# Design review: a nanobody against a four helix bundle protein

The target was a four helix bundle protein from candidate phyla bacteria: MRNPLGYKVLRTYQQGEEIYDLVKRFTSTHLHLMSDSRLIGHMDDSARSIPRNIAEGYGRNNTKQYYEFLGFSFGSLLELLEDSLELEKDIKGGRRKTKDDNGALKELSIIIKLCFGEKTMLTNQMDRIEKMVWEQGLMSQNQKLAKIMEENKRKNEQFDKWLKTIVRK

The starting binder was a nanobody (VHH) of 118 residues: QVQLVETGGGLVQAGGSLRLSCATSGFSLRRTNEGWYRQAPGKERELVASITITGKIIYADSVKGRFTISRDNAKNTISLEMNSLKPDDTAVYYCNIYDFGRGSSNNWGQGTQVTVSS

This is the structural model for those sequences.
């Protein structure tokens, strides 16, 4: 991971950017009411967070941190999908009117489809690193021993000898 | 306001079974990692089983084949079915939720004691 911009070739990042562009267009075009300002903010922020958290996670040297940022991206995706589905339901059910209900529903349908695709791709990406996170969690007994070894590290020679008896195998 | 309440702990003979339950409130379990951890006296808290945000299930090697984690989103509960219990399973068992939503947080229950007698 030497290229700080390497995340840009990730399909999850690229589709996340497309979702964000479509959501910003949708909210600016179809959500004009003063009462919509909170929904606009939530949808725009959730959509922006999808690619941003992928890029942040890609730049991390720690596998646990990488997984956590992908989790934040996944969480943001689920929030956006929830908002989009509820909004679609409200327009179809007549509880919300727009100046162009058919155009709004068409754009929402595309956003929802892309969100489901993104969910699948992020799941696959996270699954590839979950084994490493799980192994780090299962080493809690070894982590306790390593913490004792760190505290003894200032005692130099005895600590190094003990470490050799455990690690050389 | 979020709350996690564990139930189902107790005293059981070796080879017996228990089912732990964690009632959750204030969460959407779709955006969380959920898990059961345990802590024996003088030891660090360790992962027992987890359901990740993507729905993948992870078990500690020491409990594989004996324990089953499950989630009921309609009831907002997370369960741990424990079979073939051993004295080494004696610990306080904690329910955990890591929330990946807005204002992410690591949340723990108060724990329930499981004691396995030989």
């Amino acid at each position: 991971m030497r290229n700080p911009l390497g995340y840009k070739v990730l399909r999850t990042y690229q589709q996340g950017e497309e979702i964000y562009d479509l959501v910003k267009r949708f909210t600016s075009t179809h959500l004009h009411l003063m009462s919509d300002s909170r929904l606009i903010g939530h949808m725009d922020d959730s959509a922006r967070s999808i690619p941003r958290n992928i890029a942040e996670g890609y730049g991390r040297n720690n596998t646990k941190q990488y997984y956590e940022f992908l989790g934040f991206s996944f969480g943001s995706l689920l929030e956006l999908l929830e908002d989009s589905l509820e909004l679609e339901k409200d327009i179809k059910g007549g509880r919300r009117k727009t100046k162009d209900d058919n155009g709004a529903l068409k754009e929402l349908s595309i956003i929802i489809k892309l969100c489901f695709g993104e969910k699948t791709m992020l799941t696959n990406q996270m699954d590839r690193i979950e084994k490493m996170v799980w192994e780090q969690g299962l080493m809690s007994q070894n982590q306790k021993l390593a913490k004792i070894m760190e505290e003894n590290k200032r005692k130099n020679e005895q600590f190094d000898k003990w470490l050799k008896t455990i690690v050389r195998k | 306001q979020v709350q996690l309440v564990e139930t189902g702990g107790g005293l059981v003979q070796a080879g017996g079974s228990l089912r732990l339950s964690c009632a959750t409130s204030g969460f959407s379990l779709r955006r969380t990692n959920e898990g059961w951890y345990r802590q024996a006296p003088g030891k660090e808290r360790e992962l027992v089983a987890s359901i990740t945000i993507t729905g993948k299930i992870i078990y500690a090697d020491s409990v594989k084949g004996r324990f089953t984690i499950s989630r009921d989103n309609a009831k907002n509960t997370i369960s741990l079915e424990m079979n073939s219990l051993k004295p080494d399973d004696t610990a306080v068992y904690y329910c955990n939720i890591y929330d990946f939503g807005r204002g992410s947080s690591n949340n723990w229950g108060q724990g329930t004691q499981v004691t396995v007698s030989s």

Numbering runs sequentially along each chain and follows no antibody scheme. The site lay on the target's helices, where Y67, G71, F72, F74, G75, L78 and M126 offered a largely nonpolar surface. It also included W134 and many acidic residues: D45, E68, E79, E82, D127 and E130.

All structures and binding effects described here were predicted by computation, and none was measured in a laboratory. In each round, a script made replacements in the reference, meaning the best design so far.

## Round 1: R31I/G101H

Binder R31, in CDR1, lay against target L78 and formed a salt bridge with E79, which binder G101, in CDR3, only grazed. Replacing both was predicted to be harmful. I31 made little contact, H101 hydrogen-bonded to target E79, and the binder shifted, losing the salt bridge from its R102 to target D45. The new hydrogen bond may have been too little compensation for the lost ion pairs and packing.

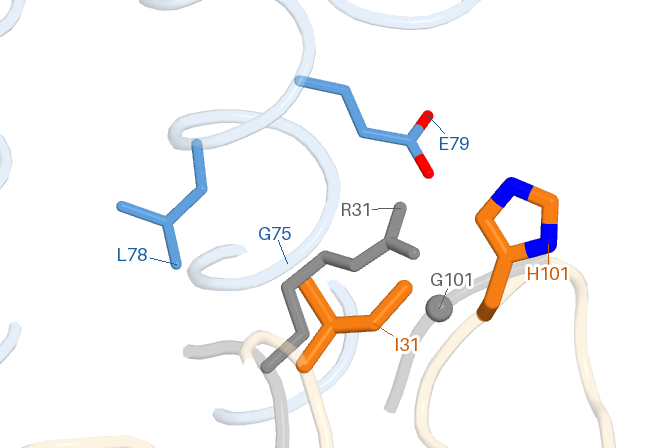
R31I/G101H is shown with target G75, L78 and E79, with old side chains in gray, new ones in orange and target residues in blue. Dashes in these pictures mark polar contacts in a single prediction; a bond that most other predictions lack is treated as absent in the text.

## Round 2: N33Y/Y98F

In CDR1, N33 brushed target Y67, while Y98 in CDR3 brushed target E68 and F72. The variant was a far poorer predicted binder and could not be placed reliably on the target. A bulky ring at 33 may have crowded the interface, although the loss of the hydroxyl at 98 could also have mattered.

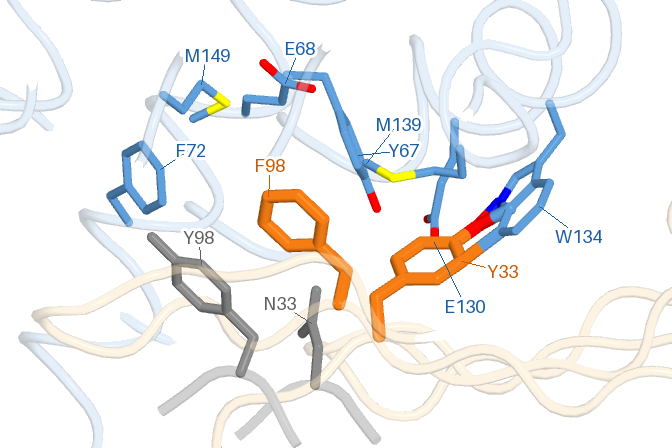
N33Y/Y98F is shown with target Y67, E68, F72, E130, W134, M139 and M149.

## Round 3: I53N

I53, in CDR2, rested against target F74. Asparagine here was computed to be strongly unfavorable, and no dependable binding arrangement emerged. The two side chains are similar in size, so the likely cost was putting a polar amide, which needs hydrogen-bond partners, against a nonpolar patch.

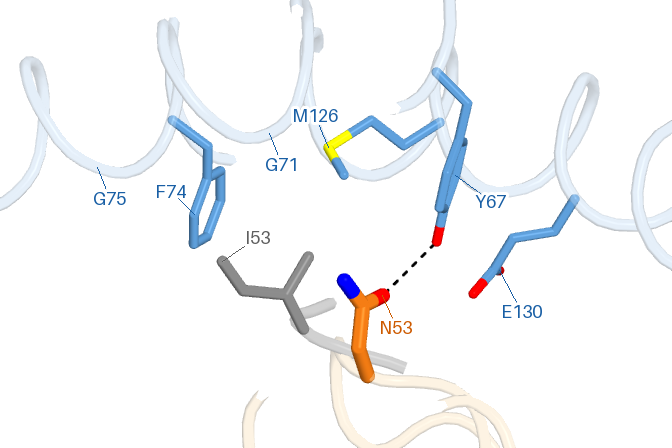
I53N is shown with target Y67, G71, F74, G75, M126 and E130.

## Round 4: R31N/G103D

These replacements changed binder R31, which contacted target L78 and E79, and G103 in CDR3, which had no consistent partner. The result was a poorer predicted binder whose position on the target was uncertain. Removing a positive charge and adding a negative one plausibly suited this acidic site badly.

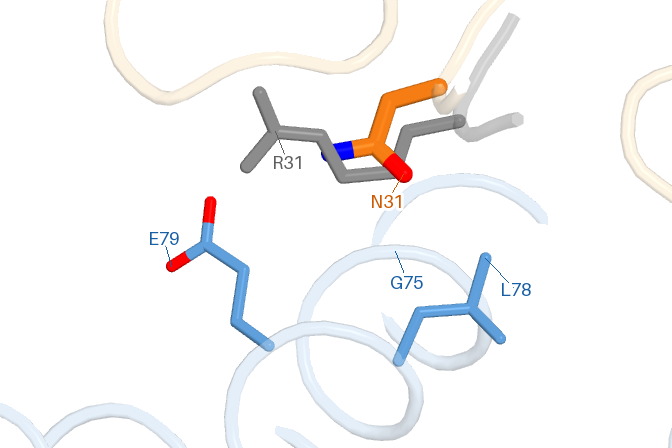
R31N is shown with target G75, L78 and E79.

## Round 5: S28T/R31L

Both positions lay in CDR1, where S28 made no lasting contact and R31 met target L78 and E79. The pair was predicted to be harmless but no improvement, so the reference stayed. T28 found no partner either, while L31 nestled against target G75, L78 and E79. That packing may have offset the loss of the salt bridges from binder R31 to target E79 and from binder R102 to target D45.

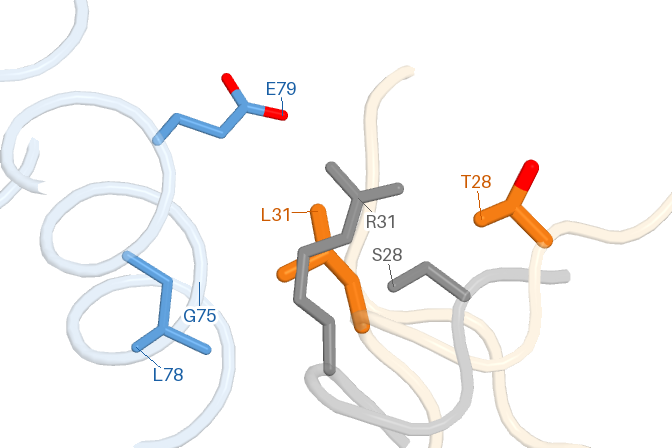
S28T/R31L is shown with target G75, L78 and E79.

## Round 6: Y59S/F100S

Y59, in CDR2, hydrogen-bonded through its backbone to target W134, and F100, in CDR3, covered target E68, G71 and F72. Serine at both positions was predicted to be very harmful, leaving no trustworthy model of the complex. A backbone bond need not depend on the side chain, which made the missing F100 ring the likelier cause, though this round did not separate them.

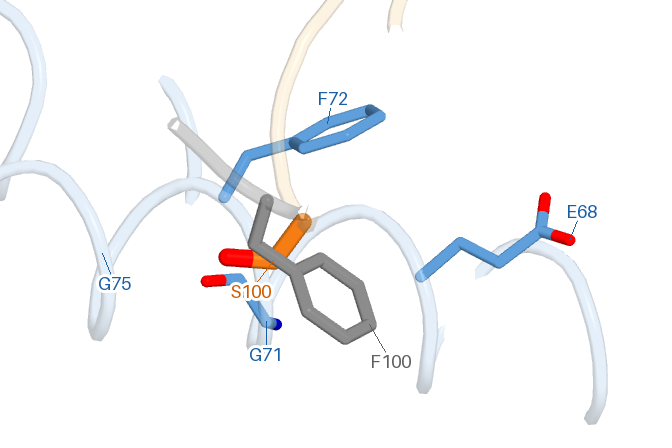
F100S is shown with target E68, G71, F72 and G75, with the variant laid onto the earlier design's pose.

## Round 7: R31L/I58T

Binder R31 contacted target L78 and E79, and I58, in CDR2, leaned on target W134. This combination was computed to be favorable and became the reference. L31 sat against target G75, L78 and E79, and T58 kept the contact with target W134, while binder R102 lost its salt bridge to target D45. The even result with R31L in round 5 hinted at a contribution from T58, but neither replacement was tried alone, and the contacts did not explain the gain.

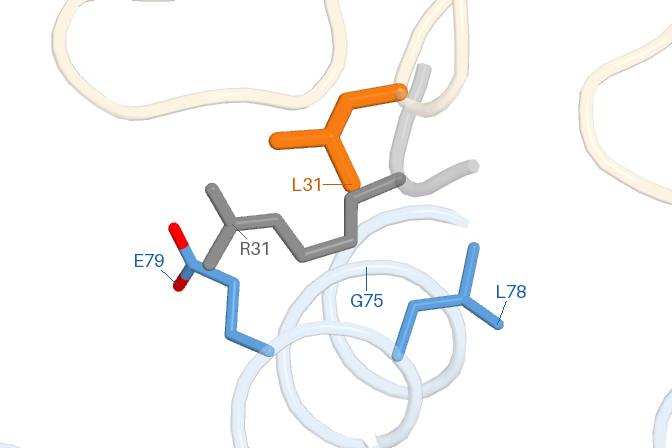
R31L is shown with target G75, L78 and E79.

## Round 8: Y98R

Y98, at the start of CDR3, made only glancing contact with target E68. Arginine was predicted to be helpful and was carried forward. R98 lay along target E68 and formed a salt bridge with it, although binder K56 lost a hydrogen bond to the backbone of target D127. A long, positive side chain probably made better use of the nearby carboxylate than tyrosine had.

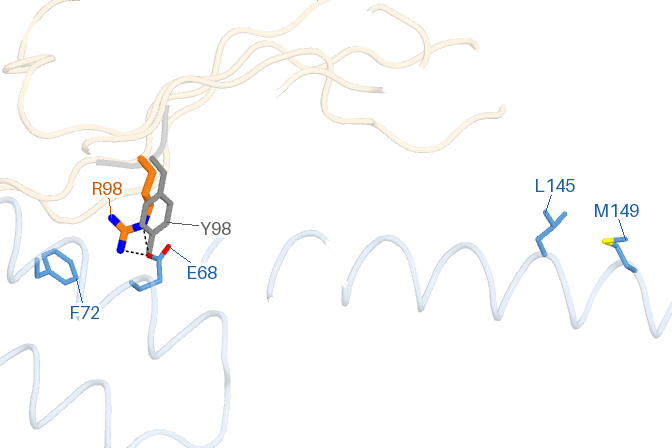
Y98R is shown with target E68, F72, L145 and M149.

## Round 9: F100E

The ring of binder F100 still lay across target E68, G71 and F72. With glutamate in its place, the design was a much poorer predicted binder and had no reliable placement. Glycine leaves room on a helix surface for a flat ring, and glutamate probably both gave up that fit and brought a negative charge close to target E68.

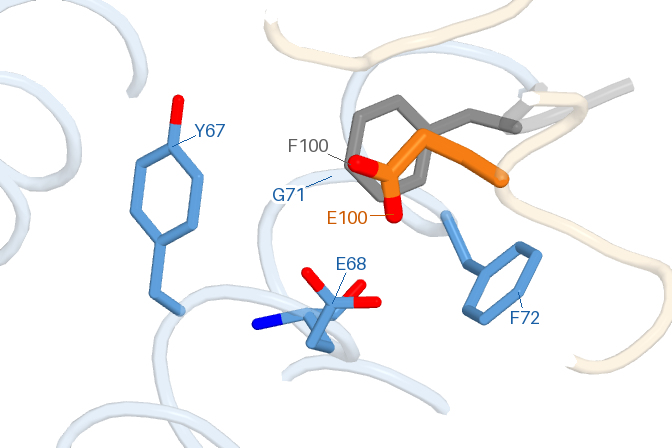
F100E is shown with target Y67, E68, G71 and F72, with the variant laid onto the earlier design's pose.

## Round 10: T58R/S104G

In the current reference, binder T58 no longer held a steady contact, while S104, in CDR3, rested on target F72. Together the replacements gave a better predicted binder, which became the reference. R58 stretched along target E130 and W134 and paired with E130, as binder K56 lost its own salt bridge to that residue. G104 scarcely reached target F72, and binder R98 now lay against that ring. Either the reach of arginine or the room left by glycine could have accounted for the gain.

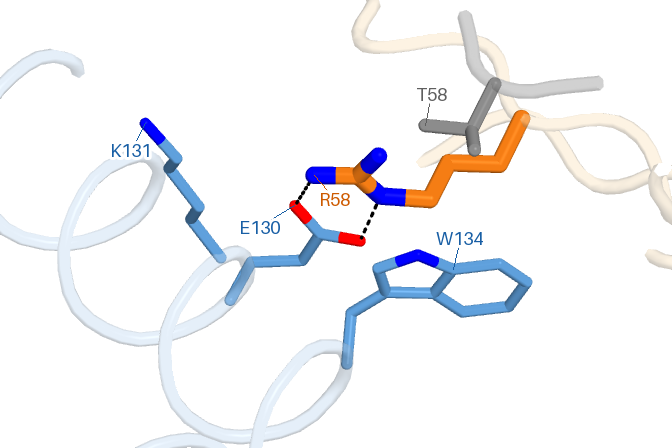
T58R is shown with target E130, K131 and W134.

## Round 11: T52V/R98Y

T52, in CDR2, lightly touched target Y67 and E130, while binder R98 paired with target E68 and lay against F72. The change was computed to be strongly unfavorable. V52 remained marginal, and Y98 contacted target E68 without a salt bridge. Binder I53 also lost its packing with target L78, and binder R102 its bridge to target D45, which the reference had regained. Losing the charge at 98 was a likely cause, given round 8, but V52 could have contributed.

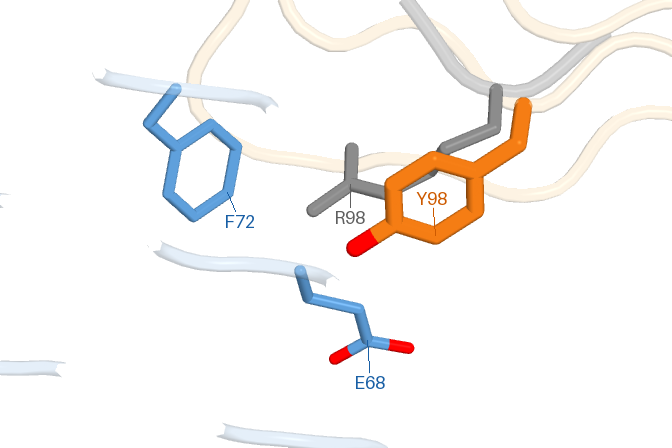
R98Y is shown with target E68 and F72.

## Round 12: N33L

By this stage, binder N33 formed a hydrogen bond with target Y67. Leucine was predicted to be very harmful. L33 had no stable contact, and binder I53 came away from target L78. Together with round 2, this suggested that position 33 needed a compact polar side chain, perhaps also to keep neighboring CDR2 in place.

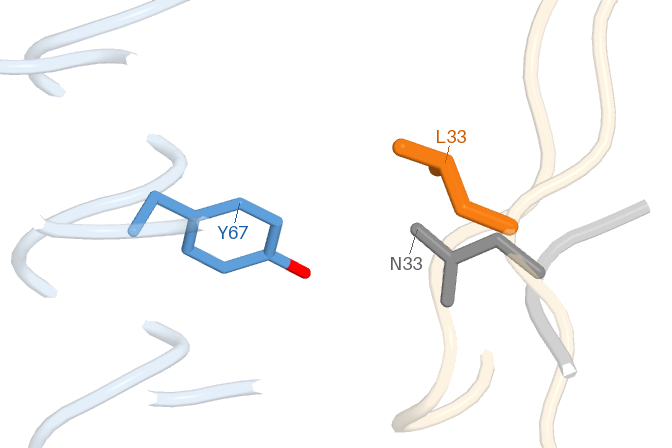
N33L is shown with target Y67.

## Round 13: D99Y/G101L

In CDR3, D99 skimmed target F72, and G101 skimmed target F72 and E79. Enlarging both was computed to be unfavorable. Y99 gained no closer contact, L101 pressed against target E79, and binder R102 lost its salt bridge to target D45. The extra bulk, or the loss of glycine's flexibility, may have disturbed the loop.

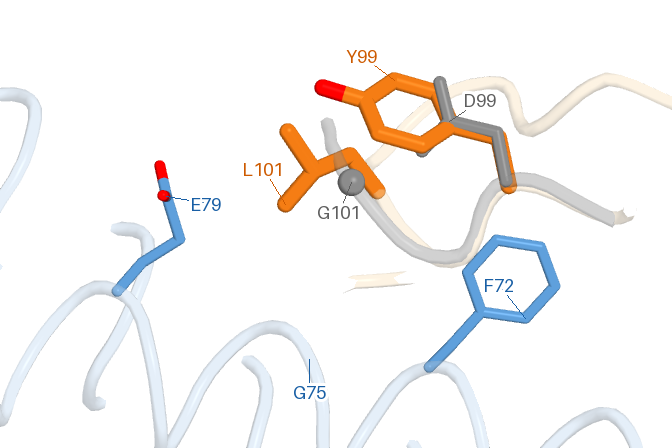
D99Y/G101L is shown with target F72, G75 and E79.

## Round 14: L31P/R102K

Binder L31 lay against target L78 and E79, and R102, in CDR3, formed a closely packed salt bridge with target D45. This variant was a far poorer predicted binder. P31 contacted target G75 instead, and K102 only grazed target H42, D45 and E79. Binder I53 exchanged its contact with target L78 for one with M126. Proline may have distorted CDR1, and lysine may have lacked arginine's reach despite its matching charge, but their effects were not separated.

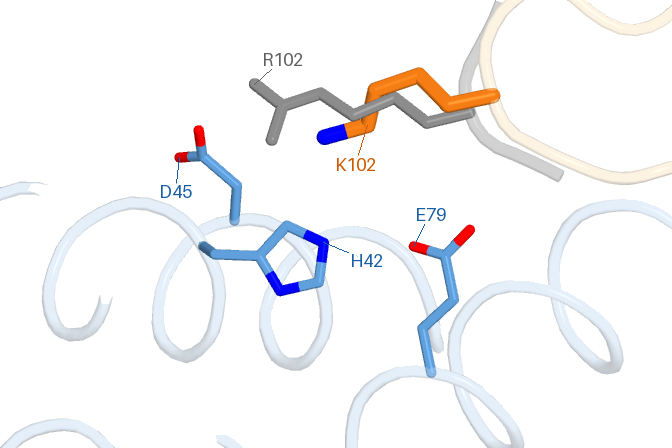
R102K is shown with target H42, D45 and E79.

## Round 15: R102N/G104I

Binder R102 paired with target D45, and binder G104 just reached target F72. Replacing them was predicted to be very harmful. N102 lay against target E68 and hydrogen-bonded to it, while I104 found no regular partner. The binder shifted, bringing its T52 onto target E130 and its F100 onto target V133. Its L31, N33 and I53 lost their contacts with target E79, Y67 and L78, respectively. The new contacts apparently did not make up for these losses and the missing salt bridge.

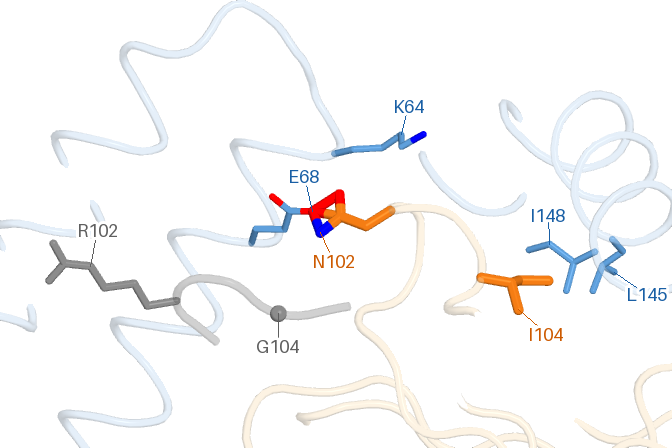
R102N/G104I is shown with target K64, E68, L145 and I148, with the old binder laid onto the new pose.

## Round 16: F100Y

This replacement added a hydroxyl to binder F100, whose ring covered target E68, G71 and F72. It was computed to be about neutral, and the reference kept phenylalanine. Y100 preserved the packing and added a hydrogen bond to target E68. That bond may only have repaid the cost of removing water from the hydroxyl.

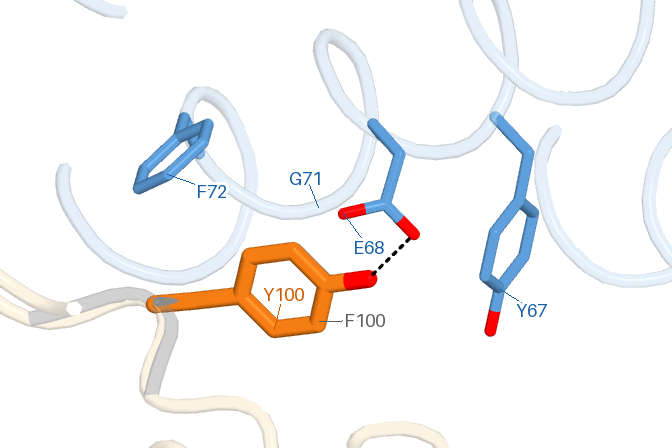
F100Y is shown with target Y67, E68, G71 and F72.

## The final design

The best design overall came from round 10, carried R31L/I58R/Y98R/S104G, and was a far better predicted binder than the start, with a confidently modelled interface.

Its sequence was: QVQLVETGGGLVQAGGSLRLSCATSGFSLRLTNEGWYRQAPGKERELVASITITGKIRYADSVKGRFTISRDNAKNTISLEMNSLKPDDTAVYYCNIRDFGRGGSNNWGQGTQVTVSS

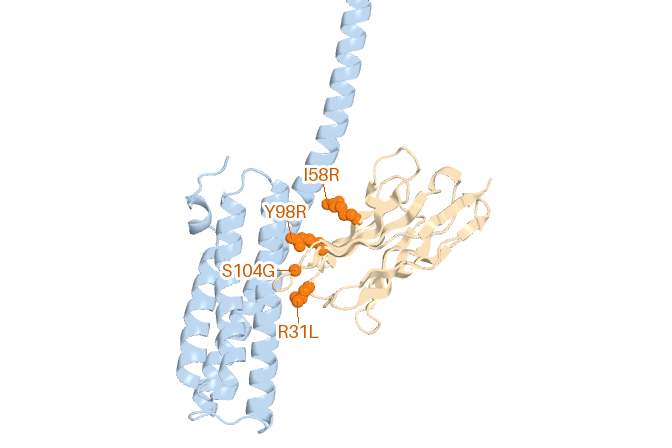
The whole final complex is shown with the target in pale blue, the binder in pale orange and the side chains that differ from the start as orange spheres.

## What this target wants from a binder

The predictions favored nonpolar packing at the center of the site. Binder position 100 needed an aromatic ring over target G71 and F72, with phenylalanine and tyrosine serving about equally, and position 53 favored a hydrophobic side chain against target F74 and L78. In the final model, binder L31 added packing with target L78 and E79, and framework L47 with target W134. Compact polar residues supplied hydrogen bonds, from binder N33 to target Y67 and from binder T54 to target D127. T54 also lay against target F74, T123 and M126.

Around that center, the predictions favored arginines facing acidic residues: binder R98 with target E68, binder R58 with target E130 beside W134, and binder R102 with target D45. Only R98 was supported by a lone replacement. Binder R30 paired with target E82 but, like L47 and T54, was never varied.

The predictions argued against serine or glutamate at binder position 100, a polar amide at 53, and larger nonpolar or aromatic side chains at 33. Variants that added negative charge to CDR3, enlarged G101, replaced R102 or put isoleucine, asparagine or proline at 31 also fared worse, though mostly as paired replacements. A new contact was not enough for a predicted gain, and variants that pulled binder I53 away from target L78 were consistently far poorer predicted binders.